Designing a nanobody against a bacterial universal stress protein

The starting design is a nanobody modelled against a bacterial universal stress protein.

Target sequence: MVKYTHILVASDFTDNSGMVIKKAEELAKQMGSHLSLLHVVEPLPGYGYAFVGSAEIELQLVEEAKRQLAKLGKQLNVKDNDQYVEVGPTKIEITRVAEEIGADLIIVGSHGRHGLSNLLGSTANAVIHNADCDVLTVRLKDKI

Starting nanobody: EVQLVESGGGLVQAGGSLRLSCVASGIYYPSYRRAWYRQPPGNERDWVATIFLEAPIYADSVKGRFTVSRDNAKNTLYLQMNSLEPEDTATYYCWDNLHNIWGQGTLVTVSS

In silico complex, binder last:
């Protein structure tokens, strides 16, 4: 019996072991789920308001993120139209995109118990707290 | 507890070269995105270069003259600066996206 119809995987490209990707692929295959990918590009510090050319820099970051996400999409057989690159705060954009595309499961990586980066730990916690759908956190191995 | 320390700055003649290093210490996770900024005397901090995983991106003013790279085994970000001009005079800072921290800076002075 399939419980999830549309799975959104949010990647920050730190899953060197491929555990998040492998689990997402297995779940999608088992349930017959549609699979989408997301990466969120956070703006460079100091560039949001005052500098000529900040939009150009953001375009270059987005284009690079699209290239990197496309590599992941090839591994997962996810078409370009199901790959999303957004600019903004990661914790906000993950939940916003999930709502817009009608995802009923969000998959994120979670670095171990050390929580040494508030960005990575706070992202998973914020997504769990704010999402309107189920969230699966995949434990990432530290130190690879 | 994570700290970034820049080094390699100094005084150099126009047309010369310098290599800056930024070593991360403490409990550090390799970041997918790291950057160099610079602050010329009396001016605001400007973006210089970003490395996104292994892909370098440069400000137009340094493209072709500067090369950003990194060694994840040493937690070190590098900036190779060639064909230096007096306008490159600045304090150079490194930044780490994942930890959202800045180094203390290293001064580069390019004399004409």
């Amino acid at each position: 019996m399939v419980k999830y119809t549309h799975i959104l995987v949010a990647s920050d490209f730190t899953d060197n072991s491929g555990m998040v990707i492998k689990k997402a692929e297995e779940l999608a295959k088992q349930m017959g789920s549609h699979l989408s990918l997301l990466h969120v590009v956070e703006p460079l510090p100091g560039y949001g308001y005052a500098f000529v050319g900040s939009a150009e820099i953001e375009l270059q970051l987005v284009e690079e993120a699209k290239r990197q996400l496309a590599k992941l999409g090839k591994q997962l057989n996810v078409k370009d139209n199901d790959q999303y690159v957004e600019v903004g705060p990661t914790k906000i954009e993950i939940t916003r995109v999930a709502e817009e595309i009608g995802a009923d499961l969000i998959i994120v990586g979670s670095h171990g118990r050390h929580g040494l980066s508030n960005l990575l730990g706070s992202t998973a916690n914020a997504v769990i707290h704010n999402a309107d759908c189920d969230v699966l956190t995949v434990r990432l191995k530290d130190k690879i | 507890e994570v700290q970034l320390v820049e080094s390699g700055g100094g005084l150099v003649q126009a047309g010369g070269s310098l290599r800056l290093s930024c070593v991360a210490s403490g409990i550090y996770y390799p970041s997918y995105r790291r950057a160099w900024y610079r602050q010329p005397p009396g001016n605001e901090r400007d973006w210089v270069a970003t490395i996104f995983l292994e892909a370098p991106i440069y400000a137009d003013s340094v493209k072709g003259r500067f090369t950003v790279s990194r060694d994840n085994a040493k937690n070190t970000l590098y900036l190779q600066m060639n064909s230096l001009e007096p306008e490159d005079t600045a304090t150079y800072y490194c930044w780490d996206n994942l930890h959202n921290i800045w180094g203390q800076g290293t001064l580069v002075t390019v004399s004409s």

Residues are numbered sequentially along each chain, without antibody numbering. All structures, and all verdicts on whether binding rises, falls or holds, are computed rather than measured.

The nanobody's CDR2 residues F52, L53, A55 and I57 lie along a target helix, between Q60 and Q68, with the first two also reaching target F13. In CDR1, Y29 meets target D142, Y32 meets target D12 and H39, and R33 hydrogen-bonds to the backbone of target E42. The nanobody's Y37, W47, W95 and W102 gather around the target loop carrying L44, P45 and Y47. Each mutant is made from the working design, meaning the best so far, and compared with it.

Binder F52 rests against target F13, E64 and A65. Does F52->W leave predicted binding better or worse?

Result: Far worse, so F52 stays. The mutant cannot be placed reliably on the target. Tryptophan's larger ring may fit poorly between loop and helix.

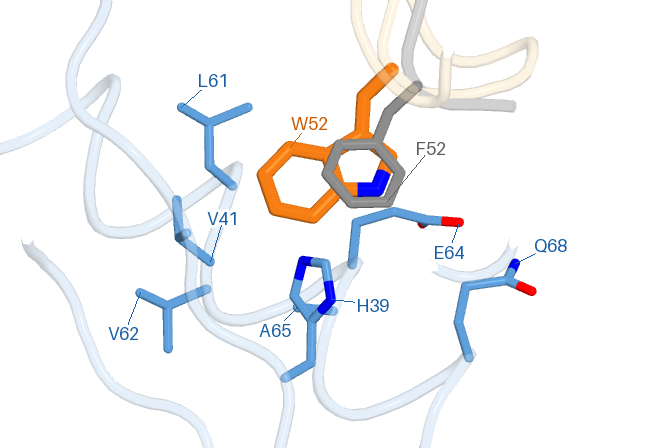
F52->W is shown with the old side chain gray, the new one orange, and target residues including H39, L61 and E64 blue. Dashes in these pictures mark polar contacts in a single prediction; the discussion ignores those that don't recur across predictions.

What does F52->T, putting a small polar side chain beside the same target residues, do to the modelled strength of the complex?

Result: It weakens it greatly and is dropped. No dependable binding arrangement emerges. Threonine probably cannot cover the surface that the phenyl ring buries.

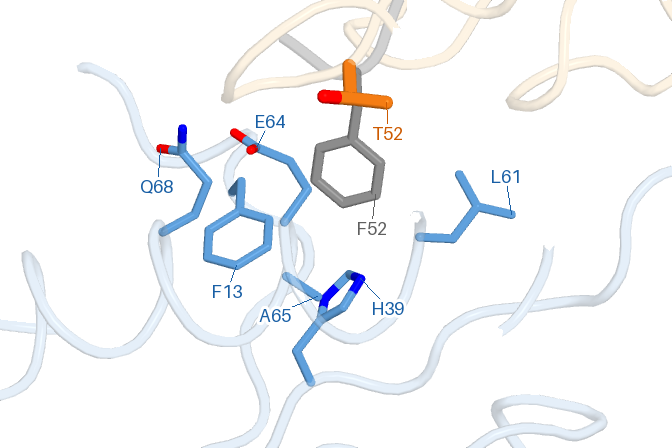
F52->T is overlaid on the working design's pose near target F13, L61, E64 and A65.

Binder L53 contacts target F13 and Q68. What is the likely effect of L53->F?

Result: A predicted gain in binding, and this becomes the working design. F53 keeps both partners, while binder Y32 picks up target F13 and binder L98 reaches target T14. A flat aromatic ring plausibly fits against F13 better than branched leucine does.

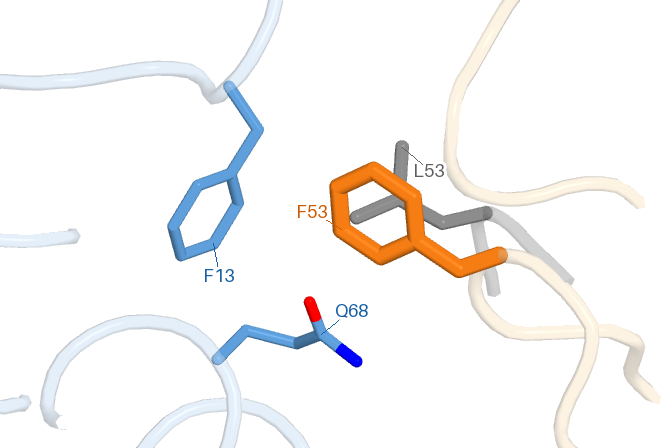
L53->F is shown beside target F13 and Q68.

Binder F53 sits against target F13 and Q68, and binder I57 against target Q60 and L61. If I introduce F53->N and I57->S, does predicted binding go down?

Result: Yes, it drops sharply, and neither is kept. The nanobody's placement becomes uncertain. Both substitutions trade hydrophobic surface for a small polar group, a likely cost that cannot be assigned to either alone.

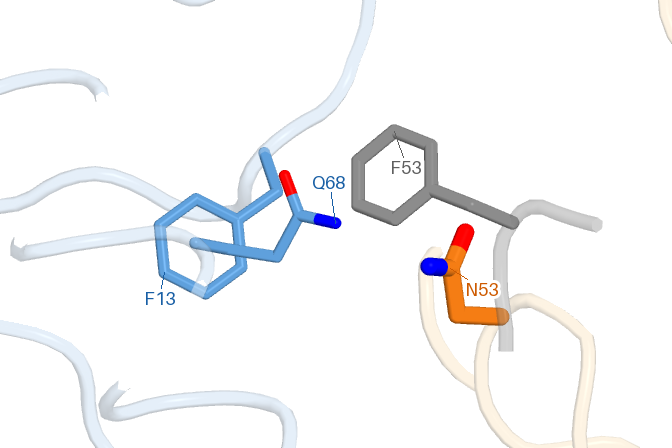
F53->N is shown with target F13 and Q68.

Binder I27 in CDR1 grazes target H114, G115 and I144, while N100 in CDR3 brushes target P45. Do I27->Q and N100->F leave predicted binding better or worse?

Result: Worse, so the working design stands. The nanobody shifts, and neither new residue holds a consistent target contact. The original light contacts may matter, or the substitutions may disturb the binder's loops.

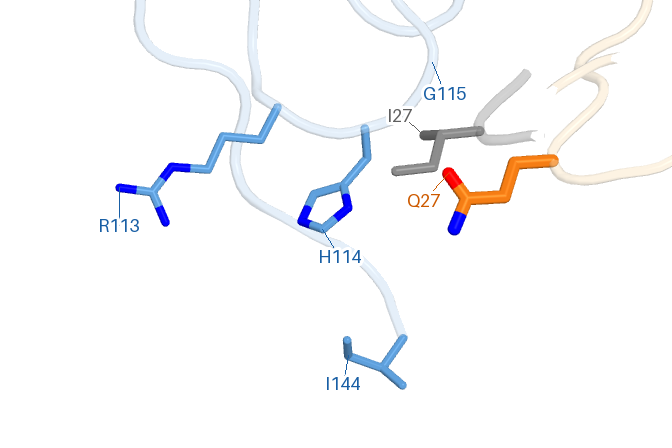
I27->Q appears near target H114, G115 and I144.

Binder F52 now touches target F13, L61, E64, A65 and Q68. What does F52->K do to the computed strength of the complex?

Result: It weakens it severely, leaving no trustworthy pose, and F52 remains. Lysine could in principle pair with target E64, but a flexible, charged chain seems a poor replacement for a ring among nonpolar neighbours.

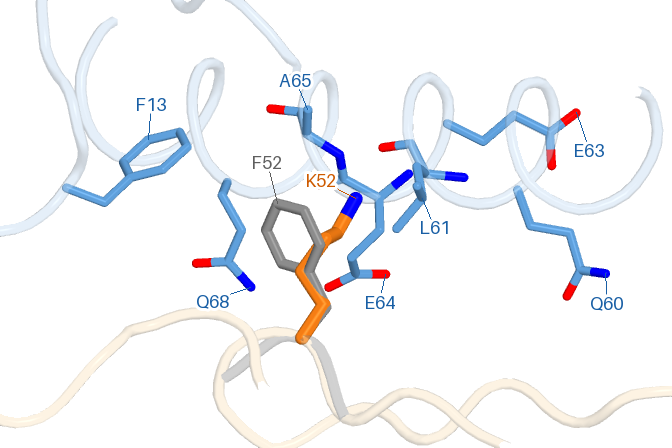
F52->K is overlaid on the working design's pose near target F13, L61 and E64.

Binder Y28 just reaches target I144, and binder F53 contacts target F13 and Q68. What is the likely effect of Y28->K with F53->Y?

Result: A large predicted loss in binding, so both are discarded. No reliable complex is available to inspect. The added hydroxyl may be awkward to bury near target F13, but the lysine could equally be responsible.

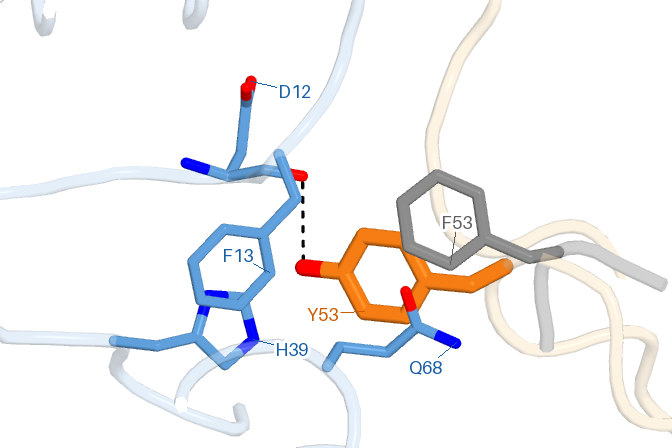
F53->Y is shown among target D12, F13, H39 and Q68.

Binder Y29 touches and hydrogen-bonds to target D142. Binder Y32 lies against target D12, F13 and H39, hydrogen-bonding to the last. If I introduce Y29->F and Y32->R, does predicted binding go down?

Result: No, it holds about steady, and the working design is unchanged. F29 loses the hydrogen bond but contacts target H111, H114, L116 and D142. R32 hydrogen-bonds to target N16 and the backbone of F13. The new interactions may roughly repay those lost.

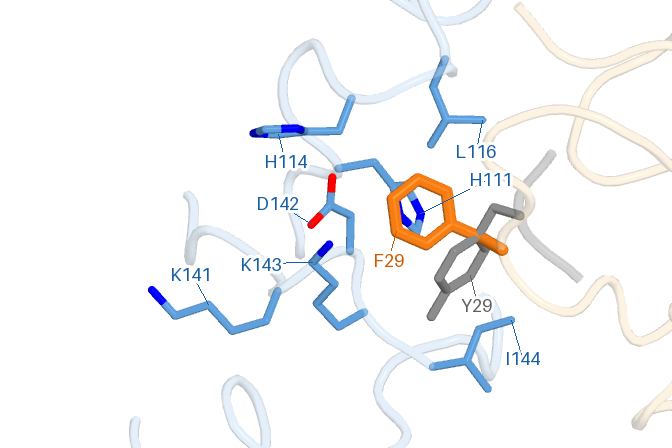
Y29->F is shown with target H111, H114, L116 and D142.

Does Y32->R alone, replacing the ring beside target D12, F13 and H39, leave predicted binding better or worse?

Result: Neither; it looks about equal, and Y32 stays. R32 again bonds to target N16 and the F13 backbone, and binder D60 no longer sits near the like-charged target E56. Polar contacts can apparently stand in for this ring. By comparison, Y29->F seems to make little difference in the previous mutant.

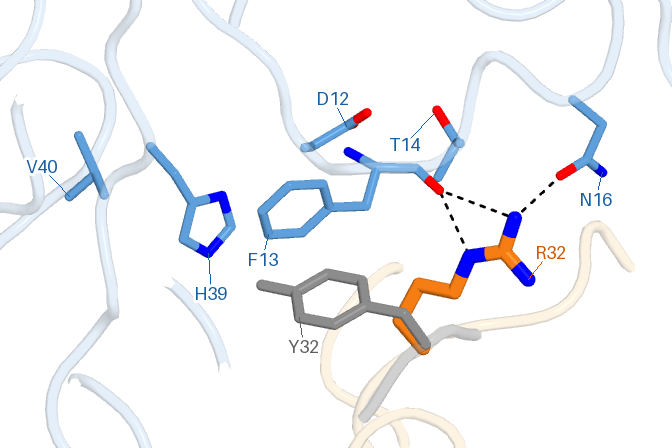
Y32->R is shown with target D12, F13, N16 and H39.

Binder F52 still spans target F13 and helix residues L61, E64, A65 and Q68. What does F52->N do to the modelled strength of the complex?

Result: It weakens it and is not kept. N52 only skims target L61 and E64. The nanobody moves, binder A55 loses target E64, and binder E54 approaches that same negative residue. Lost packing and charge repulsion may both contribute.

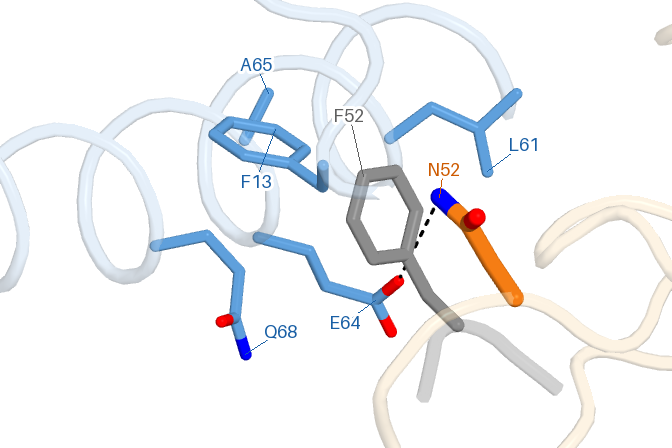
F52->N appears beside target F13, L61, E64 and A65.

Binder H99 in CDR3 lightly touches target G115 and L116. What is the likely effect of H99->Y?

Result: A gain in predicted binding, and Y99 joins the working design. It settles against both residues, probably because its larger ring reaches the loop more fully. CDR1 also gains contacts: Y28 with target H114, P30 with target T14, and a hydrogen bond from Y29 to the backbone of target G112.

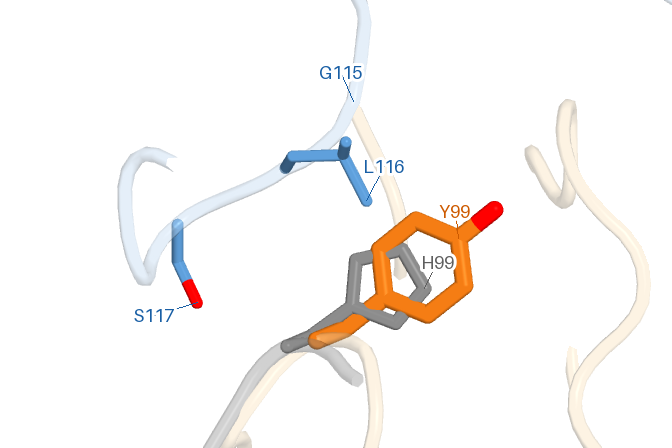
H99->Y is shown beside target G115, L116 and S117.

Binder Y32 now leans on target F13, while binder R33 touches target L61 and hydrogen-bonds to the E42 backbone. If I introduce Y32->N and R33->L, does predicted binding go down?

Result: No, it goes up, and both are carried forward. N32 hydrogen-bonds to the backbone of target F13, L33 grazes target L44 and L61, and binder W95 gains contact with L44. The E42 bond is gone, as are binder W47's backbone bond to target Y47 and binder F53's contact with target E64. Smaller side chains may let the surfaces settle together, but the contacts do not clearly explain the gain, and neither substitution can be credited alone.

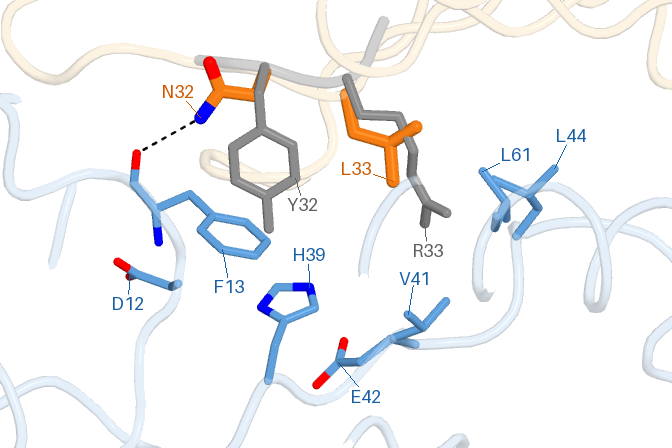
Y32->N and R33->L are shown with target F13, E42, L44 and L61.

In this working design, F52 contacts target F13, L61, E64 and A65. Does F52->W now leave predicted binding better or worse?

Result: Worse, so F52 is retained. W52 keeps those partners and adds target H39. CDR1 makes some new contacts but loses those from Y28 to target H114, Y29 to target G112 and P30 to target T14. Accommodating the bulkier ring appears to disturb the fit elsewhere.

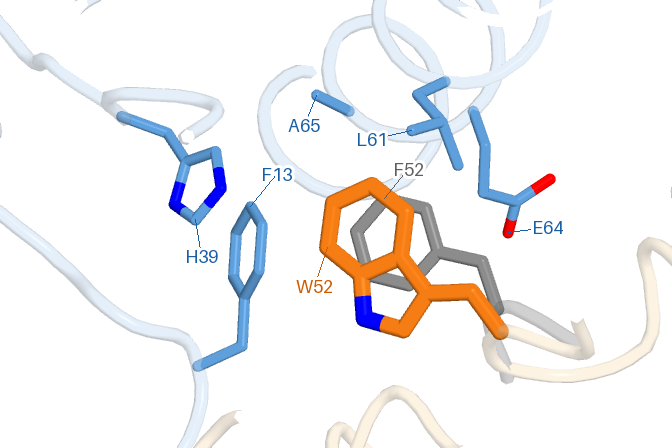
F52->W is shown among target F13, H39, L61, E64 and A65.

Binder P30 lies against target T14 and N16, with binder F52 between target F13 and the helix. What do P30->R and F52->W do to the computed strength of the complex?

Result: They weaken it greatly and are dropped. R30 forms a salt bridge with target D15 and W52 again adds target H39, but the nanobody shifts and its Y29 loses the bond to target G112. The loss exceeds that of F52->W alone, suggesting a further cost from replacing proline, whose rigidity may shape CDR1.

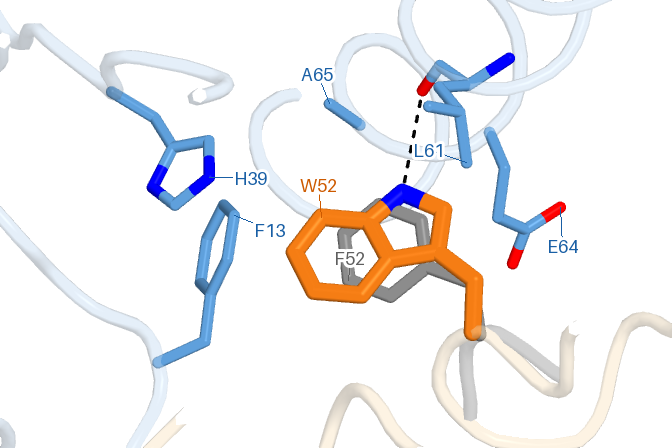
F52->W, from the mutant also carrying P30->R, appears with target F13, H39 and L61.

Binder L98 touches target T14, and binder F52 has the same partners as before. What is the likely effect of F52->W with L98->Y?

Result: A predicted loss in binding, and neither is adopted. Y98 still touches T14 and W52 adds target H39. The nanobody repositions, separating its Y28 from target H114 and its Y29 from target H111 and G112. This resembles F52->W alone, so the tyrosine apparently offers no rescue.

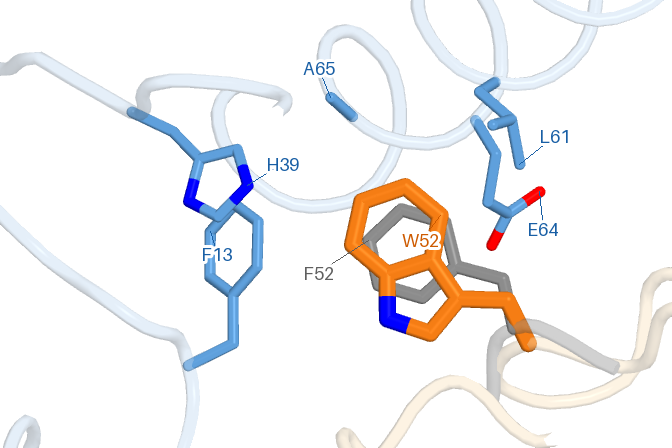
F52->W, from the mutant also carrying L98->Y, appears with target F13, H39 and L61.

The best design overall carries Y32->N, R33->L, L53->F and H99->Y. Its interface is confidently modelled, and it is predicted to bind far better than the start.

Final nanobody: EVQLVESGGGLVQAGGSLRLSCVASGIYYPSNLRAWYRQPPGNERDWVATIFFEAPIYADSVKGRFTVSRDNAKNTLYLQMNSLEPEDTATYYCWDNLYNIWGQGTLVTVSS

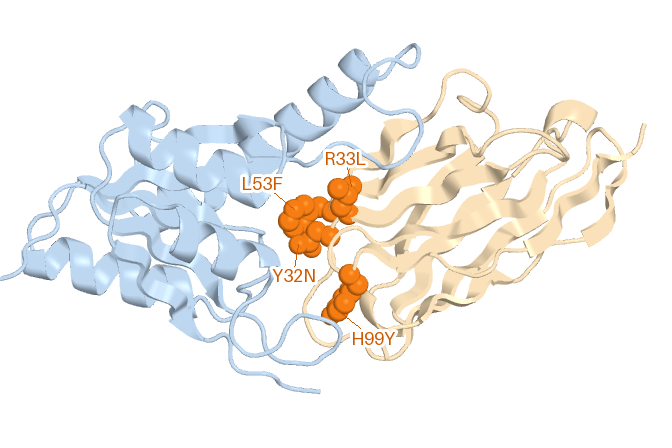
The whole final complex shows the target in pale blue, the binder in pale orange and the substituted side chains as orange spheres.

The predictions favor a binder with phenylalanines at 52 and 53, against target F13 and the neighbouring helix. Position 52 looks especially selective, since tryptophan, threonine, lysine and asparagine all fare worse. They also favor tyrosine at 99 against target G115 and L116, and the pairing of asparagine at 32, bonded to the target backbone, with leucine at 33.

Around these, binder Y28 and Y29 engage the target's H111 to L116 loop and D142, P30 and L98 meet target T14, and A55 and I57 line the helix. Binder Y37, W47, W95 and W102 supply aromatic surface around target L44 and P45. None of these supporting positions is tested alone, so their needs are less certain. The predictions argue against making the hydrophobic CDR2 contacts polar, enlarging position 52, or accepting an extra contact, even a salt bridge, at the expense of CDR1's fit.